The binder covered a surface of a bacterial DUF1214 domain-containing protein where tyrosine-rich strands met helices and loops bearing both hydrophobic and charged side chains. Every structure and binding effect described here was computed, and none was measured.

Target sequence: MSPPQKAGLLRALADGPKVAVSALATAATQRNGWAWATGLDHFGTNYPLRALVTGPYLGGQGEKEAMYPLRSTDAKRQQLTGGKRYVLRFKSAPPVDAFWSLTVYNAVDKMLVDNPIARYKLGSDTQGLKLRADGSFEVPLQADKPDGEFAANWLPAPKGPFYMILRLYQPKGEVFDGHYELPQVEILE

Starting minibinder, 64 residues: MRLTFEERVAKLRRLLEEFPSKSQQDYRDLVYSAMLQLAAGLITEAEFEELHAIISEHFRRAAQ

Folding the sequences together gives this model.
């Protein structure tokens, strides 16, 4: 990329992420407590995010269809925090042709969460993900190591406030039309 | 709880030592974090570029 193209991209990144966050808050679809921009490309008004995904910073060819549902609140519409325990209930793995992932971010510093098992995401390539016979599964979301049937699926949260992003690459039609239910967030205390 | 930029760099470097830096998606997770820091006004454009350079160098070395 030429220096002027790189400079233009960096300016777009600086302006676009702020715009995208605002646009998501004001124009986003909400389903089951998850929020995302509507349209074919996720964050449709977020040129910098699209440019980053398709451009030289990520080294990739454009990912033409992606959705980035975001969750920052619990079932009572309060900020997610690792002072509480949650379980994320998937009725099945998200129906995608490429891959999916669920990533937790510290809501204060916006960084990935340092944790004792070096697990920052779950997704299509997670080894040892425990599933029920019908393909449903649970993901404990908490700061401390959980016990019980789905402890192997633990996605560590920070002790403080956090949010998560469910990334869906090449999602199938049932994601767009709502036949696939995005995972439920349950408060355990 | 407000981290200085130097503290953010130090935390990123510690993450990179432990992070399984094997895939383009791992790279994207780290870059997306830096983008959110920029969007939230926690770092400057120049600081974002520095974080990105650190991430890119790490993944380039891991590919060797």
């Amino acid at each position: 990329m030429s220096p002027p193209q790189k400079a233009g991209l960096l300016r777009a990144l600086a302006d676009g992420p702020k715009v995208a966050v605002s646009a998501l808050a004001t124009a986003a679809t909400q389903r089951n407590g998850w929020a995302w921009a509507t349209g074919l490309d996720h964050f449709g008004t977020n040129y910098p995010l699209r440019a980053l995904v398709t451009g030289p910073y990520l080294g990739g060819q454009g990912e033409k269809e992606a959705m980035y549902p975001l969750r920052s609140t619990d079932a009572k519409r309060q900020q997610l925090t690792g002072g509480k325990r949650y379980v994320l209930r998937f009725k099945s793995a998200p129906p995608v042709d490429a891959f999916w992932s669920l990533t937790v971010y510290n809501a204060v510093d916006k960084m990935l969460v340092d944790n004792p098992i070096a697990r920052y995401k779950l997704g299509s390539d997670t080894q040892g993900l425990k599933l029920r016979a019908d393909g449903s599964f649970e993901v404990p979301l908490q700061a401390d190591k959980p016990d019980g049937e789905f402890a192997a699926n633990w996605l560590p949260a920070p002790k403080g406030p956090f949010y998560m992003i469910l990334r869906l690459y090449q999602p199938k039609g049932e994601v767009f039309d709502g036949h696939y239910e995005l995972p439920q967030v349950e408060i355990l205390e | 709880m407000r981290l200085t930029f130097e503290e953010r760099v130090a935390k990123l470097r510690r993450l990179l030592e432990e992070f399984p830096s094997k895939s383009q998606q791992d790279y994207r997770d780290l870059v997306y974090s830096a983008m959110l820091q920029l969007a939230a006004g926690l770092i400057t454009e120049a600081e974002f570029e520095e974080l990105h350079a650190i991430i890119s160098e790490h993944f380039r070395r891991a590919a060797q």

The binder's second helix lay across the target's strands, near Tyr105, Lys121 and Arg167, while its first helix followed the target loop from Asp109 to Tyr120. Each step mutated the best design so far, called the template, and was compared with it.

Step 1 changed the binder's arginine 8 to histidine, and predicted binding was impaired. From the first helix, Arg8 had hydrogen-bonded to the backbone of target Asp109. The shorter histidine may have been unable to reach it, but the variant could not be placed reliably on the target, so the cause remained uncertain. Arg8 stayed.

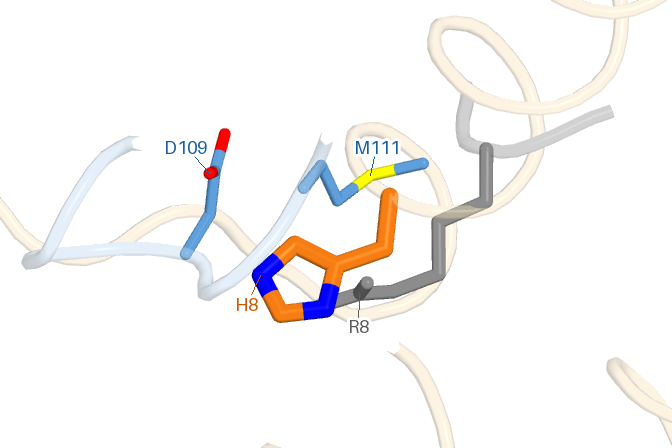
Arginine 8 to histidine near target Asp109 and Met111, with the old side chain gray, the new one orange and target residues blue. The close-ups each come from a single predicted structure, whose polar contacts are dashed; a bond that most other predictions lack is treated as absent in the text.

In step 2, the glutamate 18 to arginine variant was predicted to bind better. Glu18, in the first helix, had held its negative charge close to target Asp114. Arg18 formed a salt bridge with that aspartate and a hydrogen bond to the backbone of target Asn115, and binder Leu15 gained packing nearby. Turning repulsion into attraction probably explained the gain, and this variant became the template.

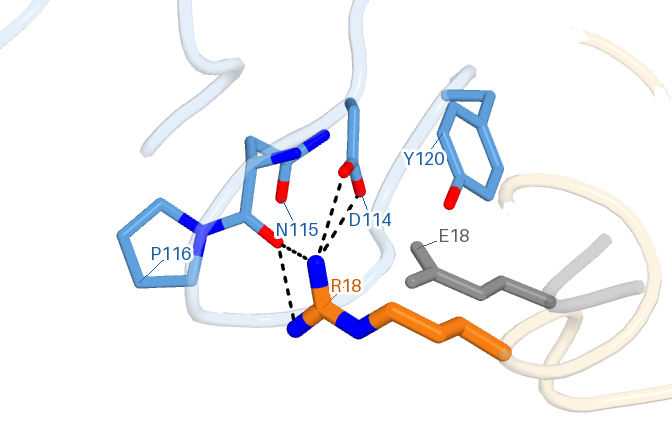
Glutamate 18 to arginine, with target Asp114, Asn115, Pro116 and Tyr120.

Glutamate 45 to lysine, in step 3, was predicted to leave affinity near the template's. Glu45, in the third helix, had only grazed target Leu10, and Lys45 found no lasting partner. Charge seemed to matter little at this peripheral position, and the mutation was not kept.

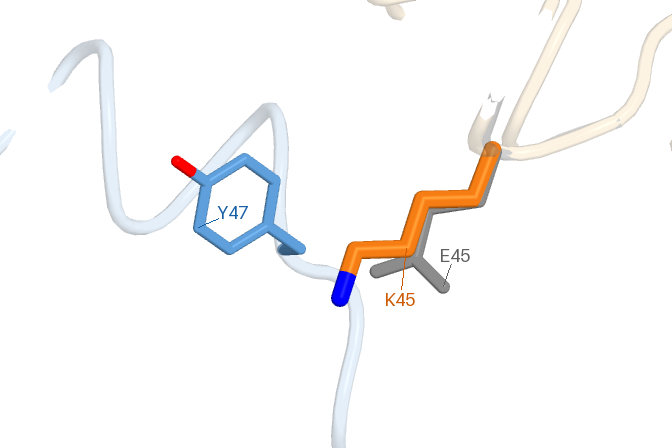
Glutamate 45 to lysine, with target Tyr47 and the old binder overlaid on the new pose.

With tyrosine 32 to isoleucine in step 4, the modelled binder gripped the target far better. Midway along the second helix, Tyr32 had rested against target Tyr105 and Ile165. Ile32 kept Tyr105 and met target Leu58 and Tyr68, while binder Gln25 gained hydrogen bonds to target Arg167. The smaller hydrophobic side chain may have let the helix settle more snugly. The mutation was carried forward.

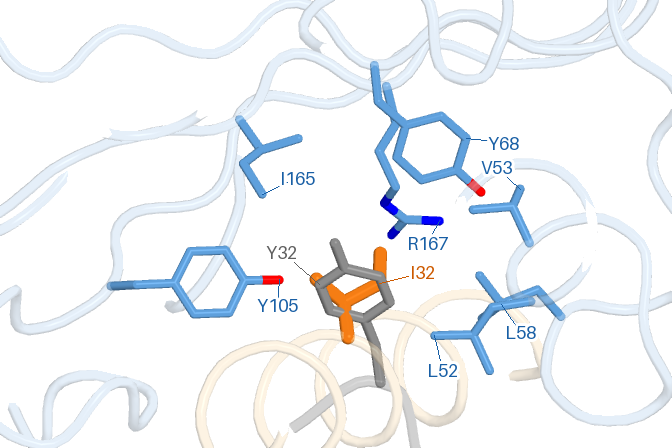
Tyrosine 32 to isoleucine among target Leu58, Tyr68, Tyr105, Ile165 and Arg167.

When step 5 applied leucine 15 to methionine and aspartate 26 to tyrosine, binding was expected to weaken. Met15 touched target Leu112 and Tyr120 as leucine had. Tyr26, in the second helix, traded a salt bridge with target Lys121 for contact with Tyr120, and binder Phe19 and Pro20 lost packing. The broken bridge was a plausible cause, though neither mutation was tested alone. Both were dropped.

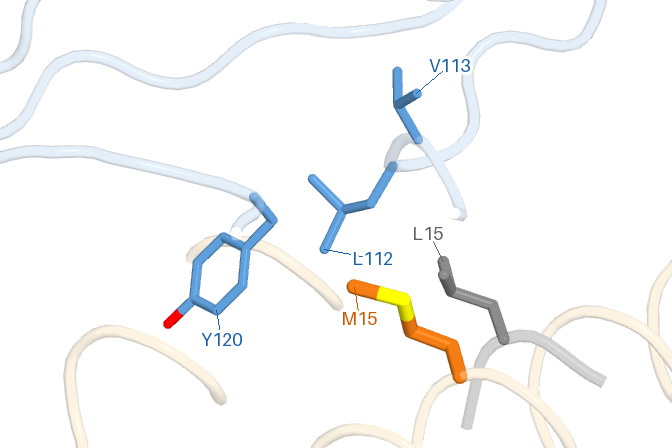
Leucine 15 to methionine beside target Leu112, Val113 and Tyr120.

Step 6 changed glutamine 25 to proline and glutamate 45 to aspartate, with no net effect on predicted binding. Early in the second helix, Gln25 had touched target Phe99 and hydrogen-bonded to Arg167, whereas Pro25 lay against target Leu112 and Tyr120. Asp45 made no stable contact. A new salt bridge from binder Asp26 to target Arg167 may have offset the losses. The template stood.

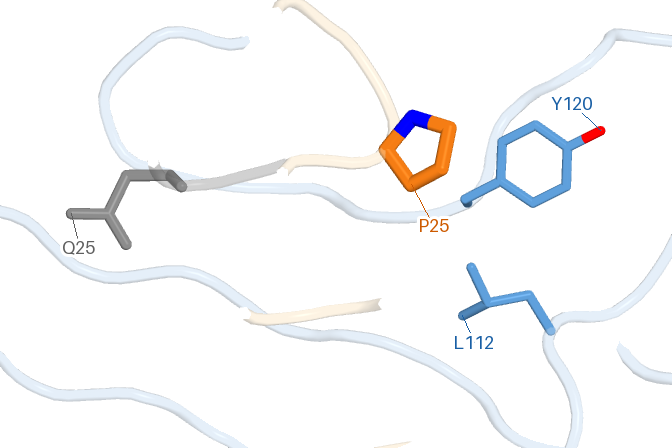
Glutamine 25 to proline, with target Leu112 and Tyr120 and the old binder overlaid on the new pose.

The step 7 variant, arginine 28 to glutamate with leucine 36 to methionine, was computed to bind better. Both positions lay in the second helix. Arg28 had sat near the like charge of target Arg167, whereas Glu28 formed a salt bridge with it and hydrogen-bonded to target Tyr169. Met36 retained leucine's contacts with target Lys110 and Tyr163. Relief of repulsion was the likelier explanation, but the mutations were not separated, and both entered the template.

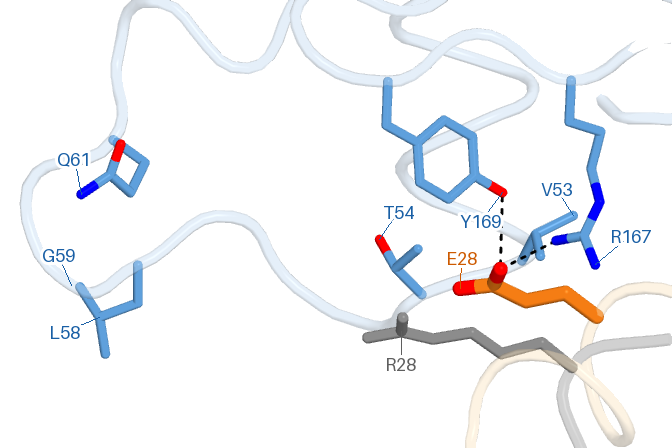
Arginine 28 to glutamate, with target Leu58, Arg167 and Tyr169.

Glutamate 28 to isoleucine, in step 8, was predicted to roughly preserve affinity. Ile28 gave up the salt bridge and hydrogen bond but nestled against target Leu58 and Arg167, and binder Gln25 regained a hydrogen bond to that arginine. This suggested that avoiding a positive charge here mattered more than supplying a negative one. Glu28 was retained.

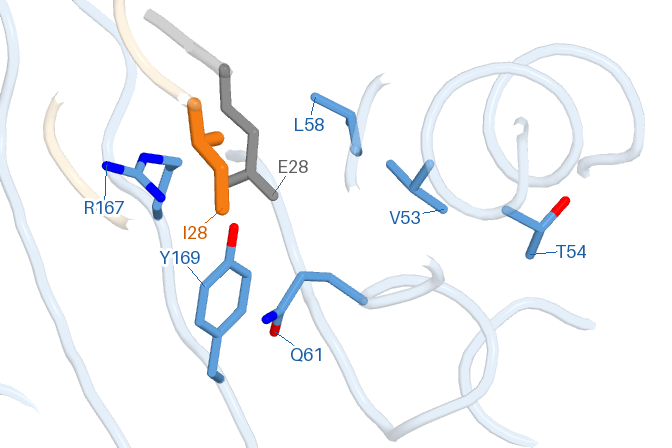
Glutamate 28 to isoleucine, with target Leu58, Arg167 and Tyr169.

With glutamine 25 to leucine and serine 33 to phenylalanine in step 9, the modelled grip was far worse. Leu25 lost the hydrogen bonds to target Arg167 and shifted to Leu112 and Tyr120. Phe33, in the second helix, touched target Tyr105 and Met111 but lacked serine's hydrogen bond to the Lys110 backbone. Binder Lys11 also lost its salt bridge. Because a similar shift at position 25 had been tolerated in step 6, the bulky ring was the stronger suspect, though unproven. Neither mutation was kept.

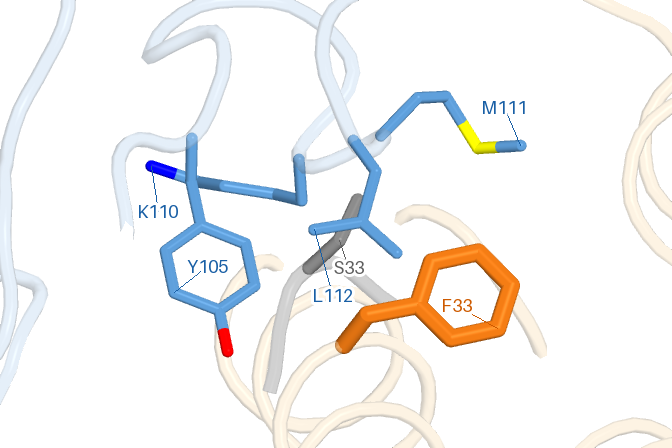
Serine 33 to phenylalanine beside target Tyr105, Lys110, Met111 and Leu112.

When step 10 applied methionine 35 to tryptophan, binding was expected to persist about unchanged. Both side chains reached from the second helix to target Pro17 and Leu52. This hydrophobic patch apparently had room for a larger group without rewarding it, and Met35 stayed.

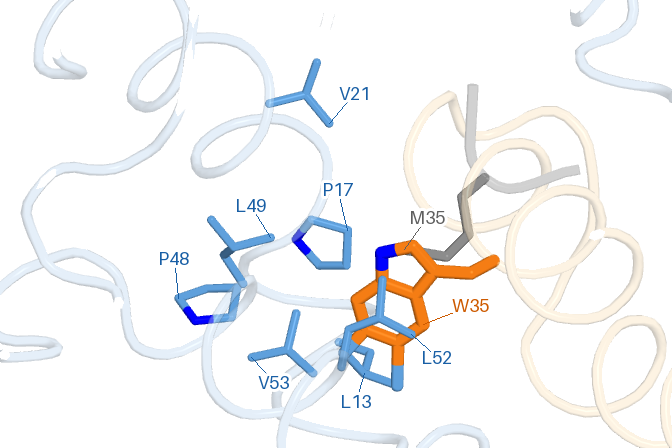
Methionine 35 to tryptophan among target Pro17, Val21, Leu49 and Leu52.

Step 11 changed glutamine 37 to lysine and phenylalanine 48 to proline, and predicted binding was severely impaired. Gln37 had leaned on target Lys110, while Phe48 had no consistent target partner. No trustworthy bound structure emerged, so contacts could not explain the result. Lys37 might have repelled the target lysine, or proline might have disrupted the binder's third helix. Both were discarded.

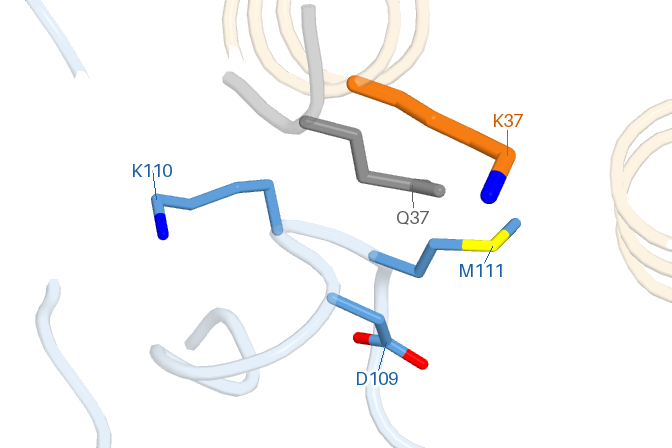
Glutamine 37 to lysine near target Asp109, Lys110 and Met111.

In step 12, the methionine 36 to aspartate variant was predicted to bind about the same. Asp36 still touched target Lys110 and replaced packing against target Tyr163 with a hydrogen bond. Lysine and tyrosine each combine a nonpolar body with a polar tip, which may be why either chemistry suited. The template kept Met36.

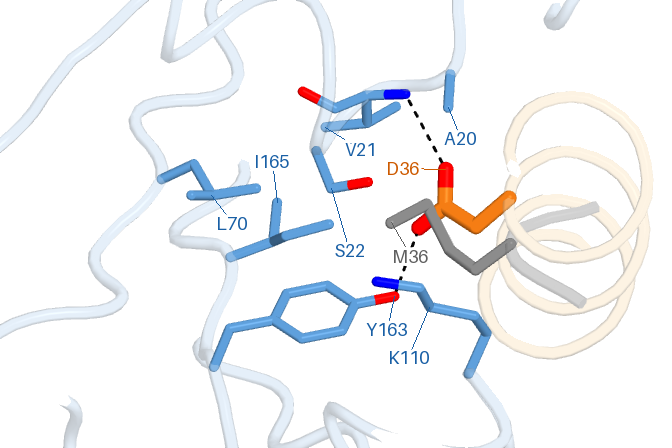
Methionine 36 to aspartate, with target Val21, Lys110, Tyr163 and Ile165.

Glutamate 28 to aspartate with leucine 42 to isoleucine, in step 13, was predicted to reduce affinity. The shorter Asp28 kept the bridge to target Arg167 but exchanged Tyr169 for Leu58 and the Gly59 backbone. Ile42, in the loop after the second helix, held target Lys110 but lost Asp109, and binder Leu3 and Ala40 also slipped off that target loop. Since Ile28 had managed without Tyr169, the looser loop packing may have contributed, but neither mutation was isolated. Both were set aside.

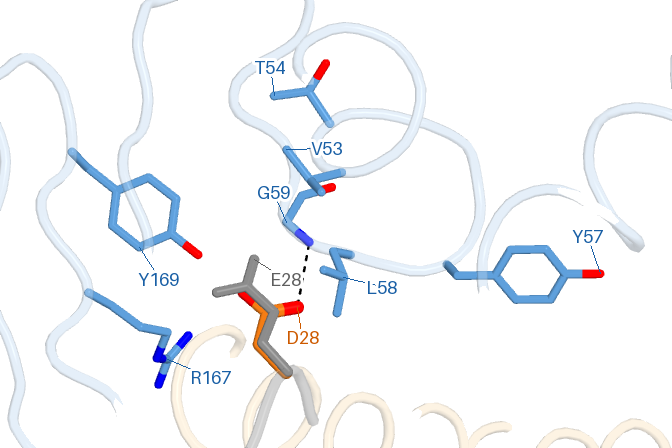
Glutamate 28 to aspartate, with target Leu58, Gly59, Arg167 and Tyr169.

With leucine 12 to glutamine in step 14, the modelled binder gripped about as well as before. Leu12, in the first helix, had only brushed target Met111, and Gln12 met it more fully. Binder Arg18 gained packing while Leu3 and Pro20 lost theirs, so the changes may have cancelled. Leu12 remained.

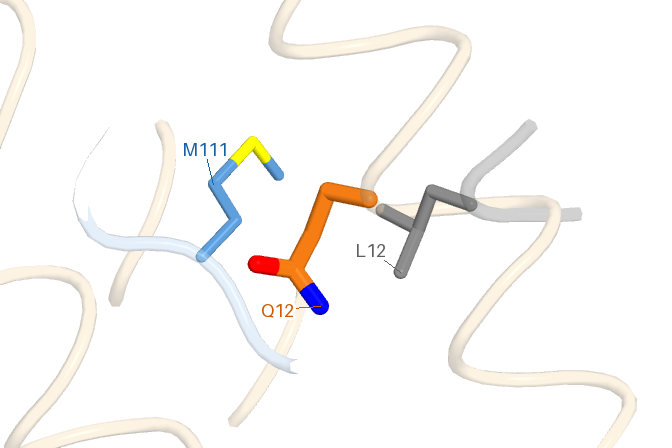
Leucine 12 to glutamine beside target Met111.

When step 15 applied lysine 11 to tryptophan and phenylalanine 19 to valine, binding was expected to weaken. Trp11 lay against target Met111 and Asp114 but could not replace lysine's salt bridge to Asp109. Val19, in the loop after the first helix, kept target Tyr120 but no longer reached Leu112. Either loss could have been responsible, and neither mutation was adopted.

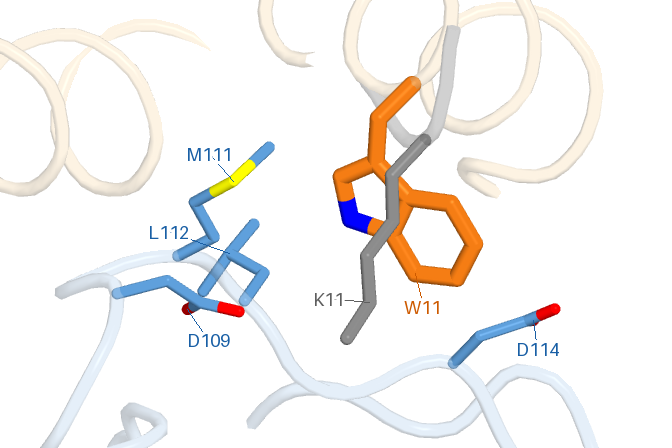
Lysine 11 to tryptophan, with target Asp109, Met111, Leu112 and Asp114.

The best design overall was the template from step 7, carrying glutamate 18 to arginine, arginine 28 to glutamate, tyrosine 32 to isoleucine and leucine 36 to methionine. It was predicted to bind far better than the start, and its interface was modelled with confidence.

Final sequence: MRLTFEERVAKLRRLLERFPSKSQQDYEDLVISAMMQLAAGLITEAEFEELHAIISEHFRRAAQ

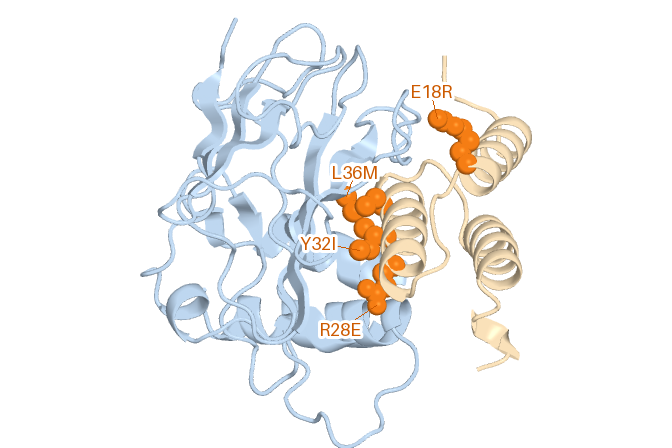
The whole final complex, with the target pale blue, the binder pale orange and side chains that differ from the start as orange spheres.

Taken together, the predictions favored a second helix with a compact hydrophobic residue at binder position 32, against target Tyr105, and charges that complemented the target. That meant arginine at 18 facing target Asp114, and glutamate or neutral isoleucine at 28 beside target Arg167. The best design also retained binder Asp26 and Asp29 at the target's basic patch of Lys121 and Arg167. Along the target loop it kept binder Arg8, Lys11 and the small Ser33 for polar contacts, and Leu15, Phe19 and Leu42 for packing, although most of these were varied only in pairs. Binder positions 12, 35, 36 and 45 tolerated the replacements tried. The predictions argued against facing like charges, histidine at 8 and tyrosine at 32 and, less certainly, against bulk at 33, proline within the third helix, and trading the salt bridges at 11 or 26 for aromatic packing.